Mutations in a nanobody designed against a Lactobacillales transcriptional regulator

A binder at this site must bury exposed aliphatic and aromatic side chains on the target's helices while accommodating the amides and charges of neighbouring loops. The target is a transcriptional regulator from Lactobacillales, possibly a single domain of it, and the binder is a nanobody. All structures and binding effects described here are computed; none is measured.

Target sequence: MRFKILDTTTTNNFNDPDIQNKLKQLWVQNNKILTQLAEKKRVIACVYYNYISNYKGNYSVALCREDDMDFDFDTMQYNWRIYKVDTADPIGVINTWKKVWDDEEHGIIKRIYGFDYEQYNLNGNDVTIHIAIQ

Starting nanobody sequence: QVQLVESGGGLVQPGGSLRLSCAASRSDVGFFAMGWYRQAPGKERESVASHLGFFLTNYADSVKGRFTISRDNAKNTVYLQMNSLKPEDTAVYYCTTSFFGALFASWGQGTQVTVSS

Structure prediction before any mutation:
């Protein structure tokens, strides 16, 4: 898959006091185009990139649409560990990221820290987290 | 921090309808995901309906076609429309949300729904 950035911001999960506002603005300011993509059952991706270090460091996050002609990310660049999100759980995305971090801390996966993404596949009512692995 | 306030519970006849509401105490927060859980006496808490991001809606099999989750982003409020209510829907209903950037869910205090003749 190939993804084109719609909008992006830079933050840190643990040391940015403005993270809530940055993420809210990222999603809310793009709500119209995201709604249009969702109505057409198009794939929406949330891409995490420009990691300074590991998951505890600064990173950039982008909302993306799928676009084969004009793109910023190409998923053929890496091998992926795929985590399914429990979409019946309101904190399913958060819990899935916590599982990713736990798997990394226990050596179950070795992350590249190129880019990683959440894929919102609205045709199948399916959300997956894709982690670039060695 | 942010309180969730449920309302709209009560006593209703079988086949009746209720509409539950869940509102955030602050207007400056943004919901990423919202859901309703319920707990009947002597049973485990179970997921009833959820709304993930702006797009994904899920229902427990026991309520599909009868219950509808919706949201009003301007009011930071989520709704559960419950139609064709059955005695087995009797439970305390809890609202839960994840806000953007939060690592944990927020939960309401619950509202009682009783379906009885």
């Amino acid at each position: 898959m190939r993804f084109k950035i719609l909008d992006t911001t830079t933050t840190n999960n643990f040391n940015d006091p403005d993270i809530q506002n940055k993420l809210k603005q990222l999603w809310v300011q793009n709500n119209k185009i995201l709604t249009q993509l969702a109505e057409k059952k198009r794939v929406i991706a949330c891409v995490y990139y420009n990691y300074i270090s590991n998951y505890k460091g600064n990173y950039s996050v982008a909302l993306c649409r799928e676009d084969d002609m004009d793109f910023d990310f190409d998923t053929m660049q890496y091998n992926w560990r795929i985590y399914k999100v429990d979409t019946a759980d309101p904190i399913g995305v958060i819990n899935t990221w916590k599982k990713v971090w736990d798997d990394e801390e226990h050596g179950i996966i070795k992350r590249i820290y190129g880019f990683d993404y959440e894929q919102y596949n609205l045709n199948g009512n399916d959300v997956t987290i894709h982690i670039a692995i060695q | 921090q942010v309180q969730l306030v449920e309302s709209g519970g009560g006593l209703v006849q079988p086949g009746g309808s209720l509409r539950l509401s869940c509102a955030a105490s602050r207007s400056d927060v943004g919901f990423f995901a919202m859901g309703w859980y319920r707990q009947a006496p002597g049973k485990e808490r179970e997921s009833v309906a959820s709304h993930l991001g702006f797009f994904l809606t899920n229902y427990a099999d026991s309520v599909k076609g009868r219950f509808t989750i919706s949201r009003d982003n301007a009011k930071n409020t989520v709704y559960l429309q419950m139609n064709s209510l059955k005695p087995e829907d009797t439970a305390v209903y809890y609202c839960t949300t994840s806000f953007f950037g939060a690592l944990f869910a927020s939960w309401g205090q619950g509202t009682q729904v009783t379906v009885s003749s």

Numbering is sequential along each chain and follows no antibody scheme. Mutations always belong to the binder. Each variant is made from, and compared with, the best design so far, called the incumbent, which is initially the starting nanobody.

1. The variant combines G35->E, F55->W and L56->K. In CDR1, G35 grazes target P90; in CDR2, F55 packs against target W27, L34, A38, I44 and L122, and L56 against target T87 and N125. The set is predicted to be strongly deleterious, and no reliable pose emerges. A larger ring may overfill the hydrophobic patch, or the new charges may be costly to bury.

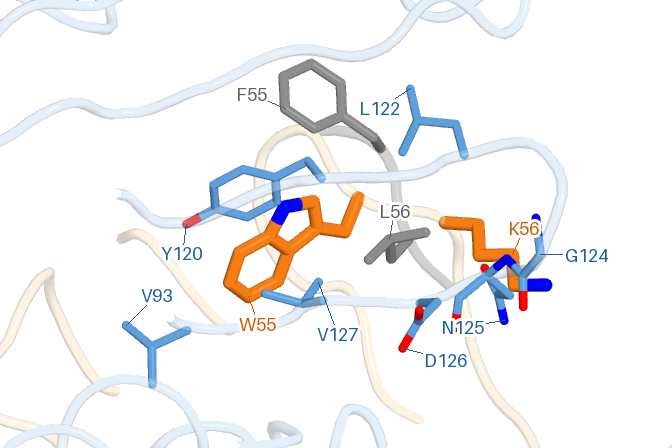
F55->W and L56->K near target Y120, L122 and N125, with the variant laid onto the earlier pose; old side chains are gray, new ones orange and target residues blue. Here and below, any dashes link polar atoms that lie close in one sampled model; some don't hold up in repeat predictions, and the text doesn't count them.

2. G101->S and A102->N alter CDR3 residues that lightly touch target L23 and I94, respectively. The predicted effect is neutral, so the incumbent stays. S101 packs against target I19, while N102 hydrogen-bonds to target Y48 and meets target W97. Small polar groups seem tolerated here, although their added contacts bring no evident gain.

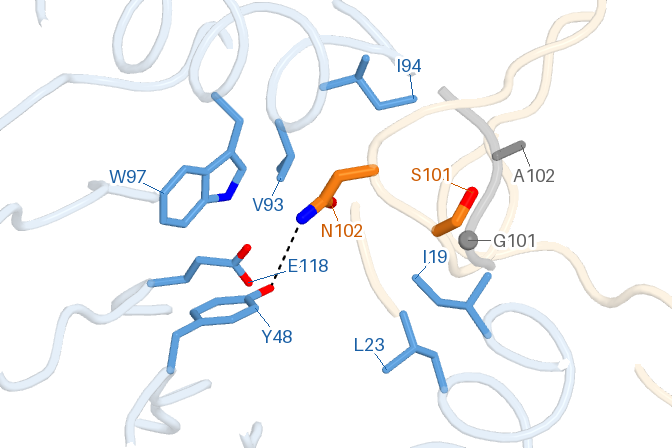
G101->S and A102->N with target I19, L23, Y48 and W97.

3. N58->T is paired with F104->S and A105->L. N58, in CDR2, hydrogen-bonds to target T87 and N125 and packs against target T87 and A88; F104 grazes target K98, and A105 rests on target I91. Together the mutations are predicted to be strongly deleterious. Without a dependable pose, altered hydrogen bonding cannot be distinguished from disruption of CDR3.

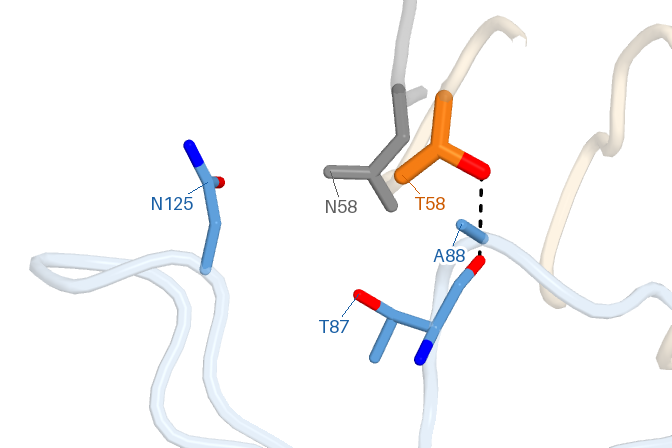
N58->T with target T87, A88 and N125.

4. A33->F and S98->A replace small residues lying against target P90 and I94, respectively. This pair is predicted to be deleterious. F33 now meets target V93, A98 keeps its contact with target I94, and binder R26 sits close to the like-charged target K24. The bulky ring may shift CDR1 unfavourably, though loss of the serine hydroxyl could also contribute.

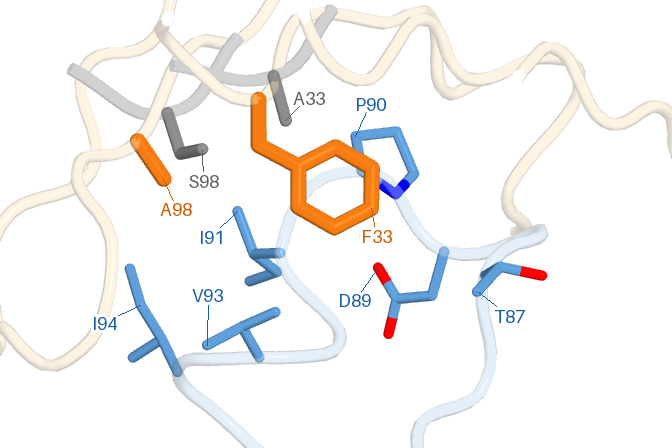
S98->A and A33->F with target P90, V93 and I94.

5. S98->A, L103->S and A105->S all fall in CDR3. S98 contacts target I94 and A105 target I91, while L103 packs against target F14 and W101 and makes a backbone hydrogen bond to target K98. A strongly deleterious effect is predicted. A98 touches target I91 and I94, but S105 only brushes them, and S103 retains only target W101. Reduced hydrophobic burial is a plausible cause.

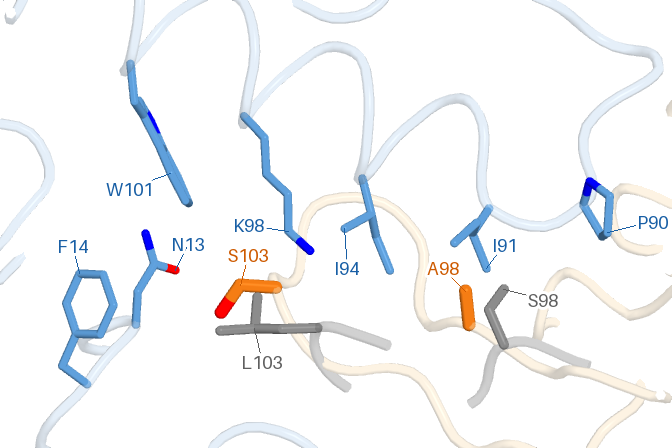
L103->S and S98->A with target F14, I94, K98 and W101.

6. The mutations are F99->L, F100->W and A105->G. F99 grazes target Q20, F100 lies on target L23, K24 and W27, and A105 on target I91. The combination is predicted to be deleterious. L99 and W100 keep their predecessors' partners, whereas G105 hardly reaches target I91. The missing methyl group, or added loop flexibility, may be responsible.

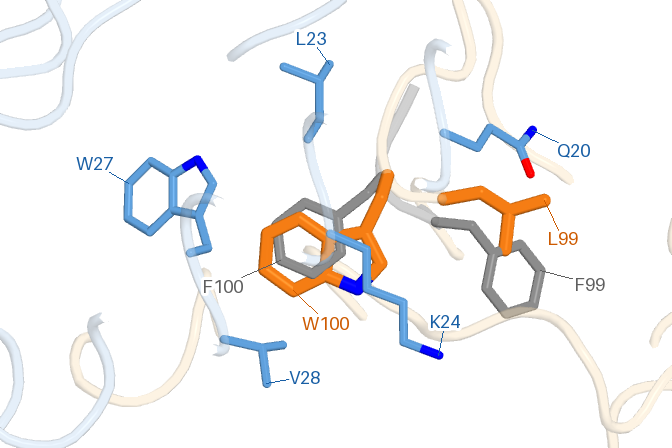
F100->W and F99->L with target Q20, L23, K24 and W27.

7. L52->F changes a CDR2 residue touching target T87 and V93, and S98->K changes one touching target I94. The variant is predicted to be neutral and is not carried forward. F52 packs against target T87 and P90, and K98 still meets target I94, presumably through its aliphatic stem. Binder F32 and F100 gain partners, suggesting a rearrangement that accommodates the extra bulk without net benefit.

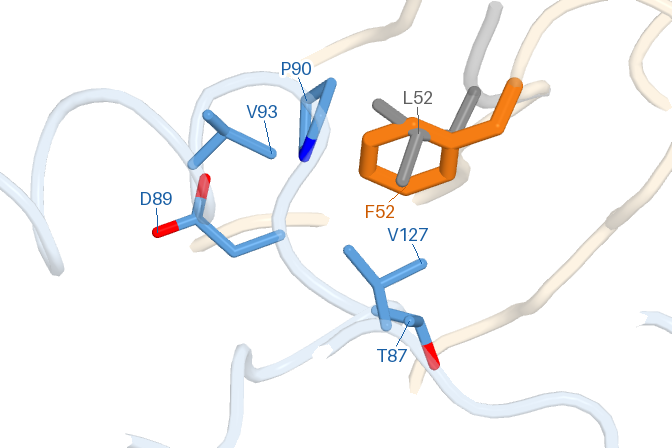
L52->F with target T87, P90 and V93.

8. F99->H and A105->R replace a residue skimming target Q20 and another packed against target I91. The prediction is deleterious. Both new side chains keep the same partners, so the contacts do not explain the loss.

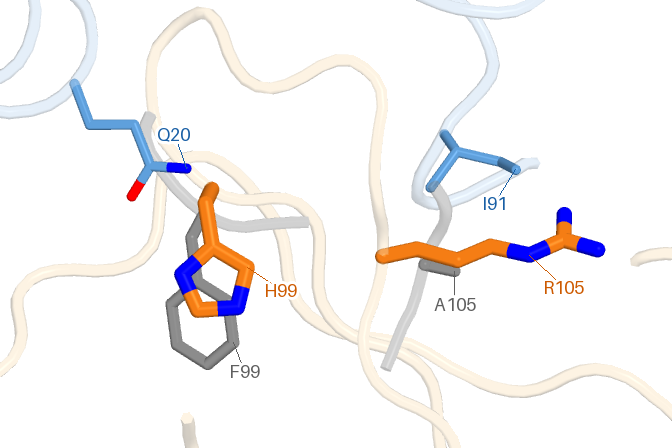
F99->H and A105->R with target Q20 and I91.

9. S98->A and L103->S recur, this time with A105 intact. The original serine contacts target I94, and the leucine target F14, W101 and K98. The pair is predicted to be deleterious, though less so than variant 5. A98 makes only glancing contacts, and S103 trades its aromatic partners for target N13, probably sacrificing burial. The comparison also suggests that A105->S adds a penalty in variant 5.

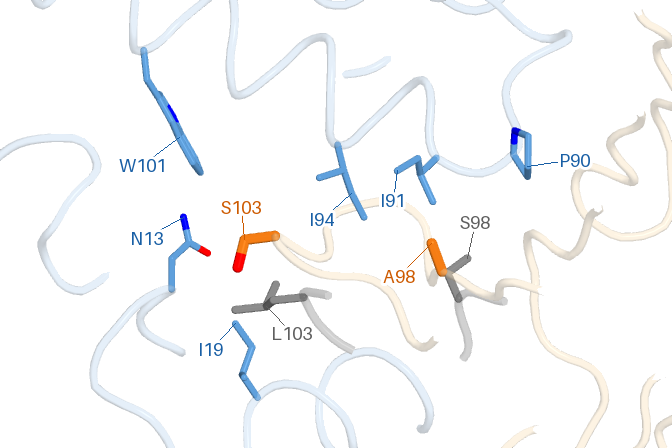
L103->S and S98->A with target N13, I94 and W101, the old binder laid onto the new pose.

10. F32->I alters a CDR1 ring packed against target W27 and V93, and S98->L alters the serine beside target I94. The outcome is predicted to be strongly deleterious, with no trustworthy pose. Branched side chains may fit poorly here, but neither mutation can be singled out.

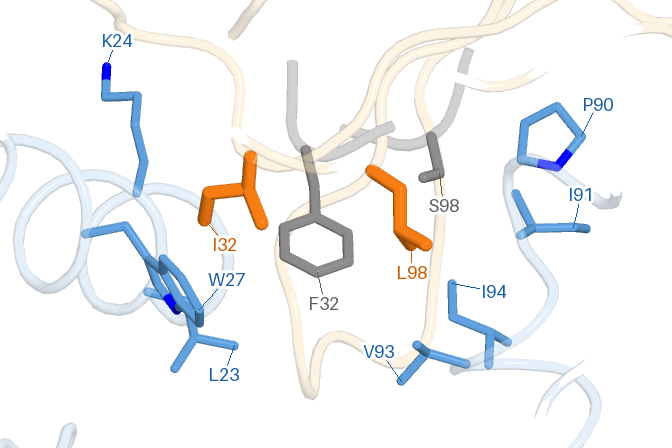
S98->L and F32->I with target W27, V93 and I94.

11. N58->Y replaces the asparagine bonded to target T87 and N125, and A102->R replaces an alanine grazing target I94. These mutations are predicted to be deleterious. Y58 packs against target T87 and A88 without the hydrogen bonds, R102 makes only slight contacts, and binder S50 loses its packing on target A88. Tyrosine may crowd this target loop.

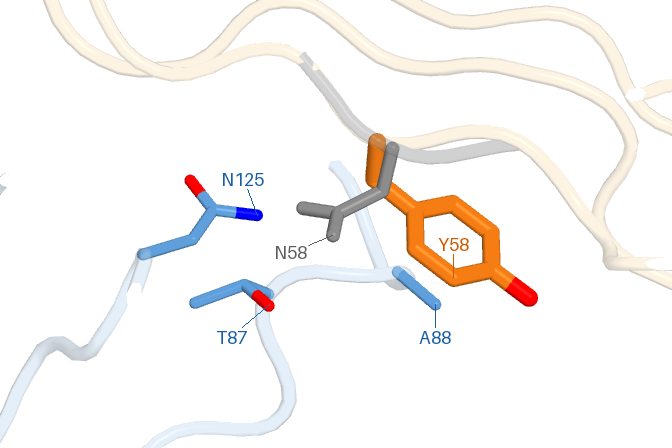
N58->Y with target T87, A88 and N125.

12. F32->R removes the ring on target W27 and V93, while N58->G removes the amide bonded to target T87 and N125. The pair is predicted to be beneficial and defines the new incumbent. R32 has no persistent contact, and G58 only skims target T87 and A88. Binder S50 loses a hydrogen bond, but framework Y37 gains packing on target D89, and binder F54 on target L34 and A38. Clearing space may let the binder settle better. The hydrogen bonds of N58 thus appear dispensable, at least alongside R32.

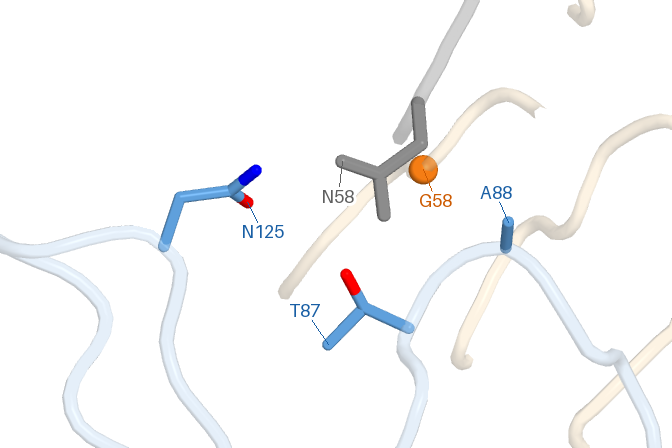
N58->G with target T87, A88 and N125.

13. G53->L adds a side chain at a CDR2 position with no persistent contact. F100->Y modifies a ring that, in this incumbent, lies against target W27, V93 and Y120. A beneficial effect is predicted, and both mutations are kept. L53 packs against target W27 and Y120, while Y100 lies along target L23, K24 and W27. Leucine plausibly covers the aromatic patch, leaving tyrosine a more polar helix surface.

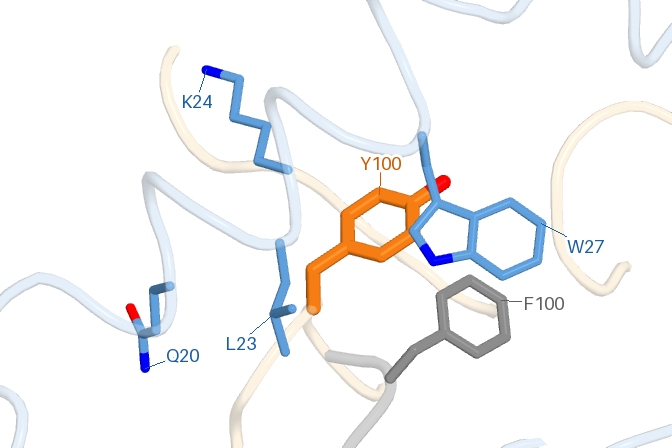
F100->Y with target Q20, L23, K24 and W27, the old binder laid onto the new pose.

14. G30->A alters a CDR1 glycine grazing target K24, and L56->Q a leucine packed against target T87 and L122. The variant is predicted to be strongly deleterious. A30 has no lasting contact; Q56 loses target T87 but keeps target L122 and hydrogen-bonds to target N125. That bond may not repay the burial of an amide, or CDR1 may need the flexibility of glycine.

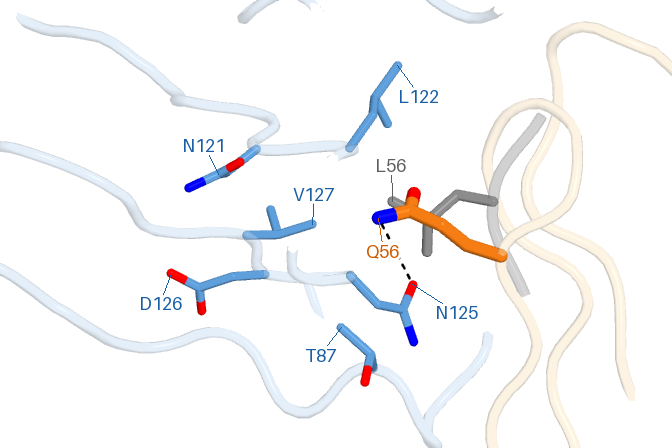
L56->Q with target T87, L122 and N125.

15. L53->G removes the leucine on target W27 and Y120, and G58->Y enlarges the glycine skimming target T87 and A88. This is predicted to be strongly deleterious. G53 makes no persistent contact, and Y58 packs against target A88. Binder S47 and S50 gain hydrogen bonds, but binder Y37 and S47 lose their packing on target D89. An uncovered aromatic patch and a crowded loop could both contribute.

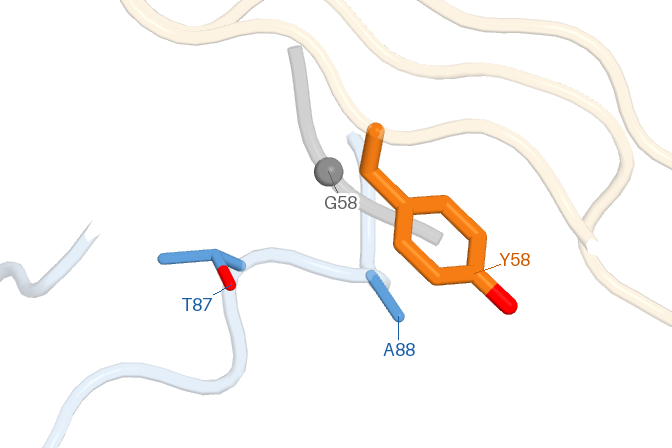
G58->Y with target T87 and A88.

16. G35->A and S98->T each add a methyl group. G35 grazes target P90, whose backbone accepts a hydrogen bond from S98. The prediction is strongly deleterious. Both new residues pack against target P90, and T98 also meets target I91, but that hydrogen bond disappears, as does the packing of binder Y37 and S47 on target D89. The added bulk may unseat the closely fitted proline loop.

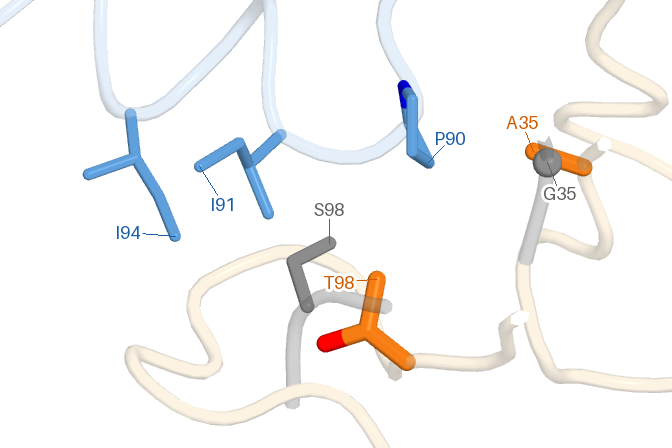
S98->T and G35->A with target P90, I91 and I94.

17. G101->S and A102->N are combined with F104->E. G101 brushes target I19, Q20 and L23, A102 brushes target Q20 and I94, and F104 has no steady partner. The set is predicted to be beneficial and joins the incumbent. S101 packs against target I19, N102 and E104 graze target I94, and the backbones of binder G30 and Y100 gain hydrogen bonds to target Q20. Replacing an unengaged ring with a charge may help CDR3 settle. However, the background also differs from that of variant 2, so F104->E cannot take sole credit.

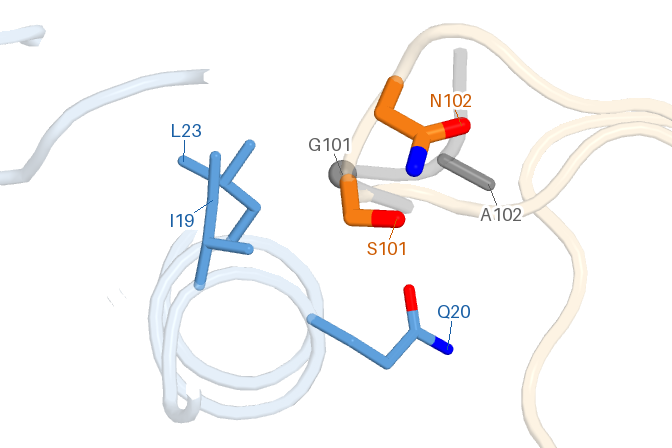
G101->S and A102->N with target I19, Q20 and L23.

18. G30->D, R32->N and L103->T are made together. The G30 backbone bonds to target Q20, R32 now packs against target V93, and L103 lies on target F14 and W101. The combination is predicted to be deleterious. D30 meets target K24, N32 has no stable contact, T103 only grazes target I94, and binder D28 loses its backbone bond to target K24. Lost aromatic packing and a disturbed CDR1 are both plausible causes.

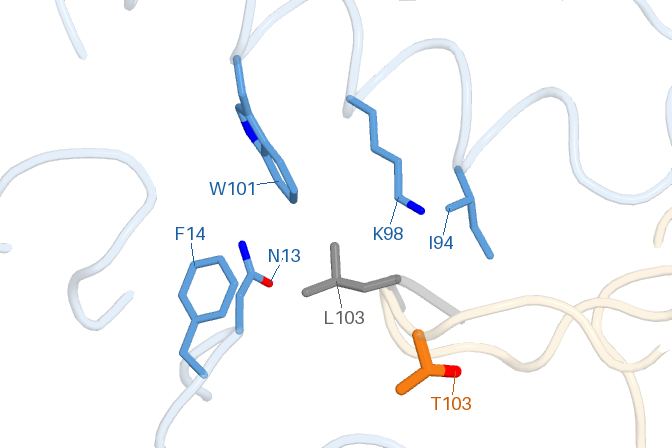
L103->T with target F14, I94 and W101.

The best design overall is variant 17, which carries F32->R, G53->L, N58->G, F100->Y, G101->S, A102->N and F104->E. Its interface is modelled with confidence, and its predicted binding is far better than that of the starting nanobody.

Final nanobody sequence: QVQLVESGGGLVQPGGSLRLSCAASRSDVGFRAMGWYRQAPGKERESVASHLLFFLTGYADSVKGRFTISRDNAKNTVYLQMNSLKPEDTAVYYCTTSFYSNLEASWGQGTQVTVSS

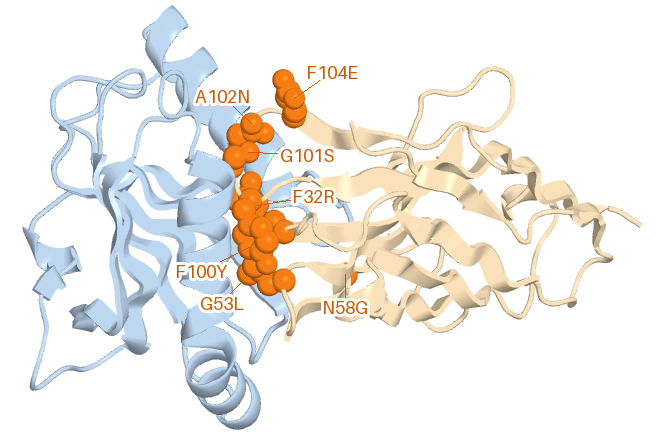
The whole final complex, with the target pale blue, the binder pale orange and side chains that differ from the start as orange spheres.

The predictions favour a binder that covers the target's hydrophobic patches while staying compact against its proline loop. Because every variant carries several mutations, preferences at single positions remain inferences. Aliphatic and aromatic side chains suit the surface around target W27: binder L53 and F55 cover W27 and Y120, with binder F54 and L56 extending to target L34 and L122. Binder Y100 supplies a ring along target L23, K24 and W27, and binder L103 buries itself against target F14 and W101.

Around target T87 to I91, the predictions favour small residues at binder A33, G35, S50, G58, S98 and A105, with framework Y37 and S47 hydrogen-bonding to target D89 and D86. Polar or charged side chains are accommodated at binder positions 32, 101, 102 and 104. The predictions argue against polar replacements for binder L56 or L103, tyrosine at binder position 58 and added bulk at 33 or 35, and an extra hydrogen bond alone is no assurance of improvement.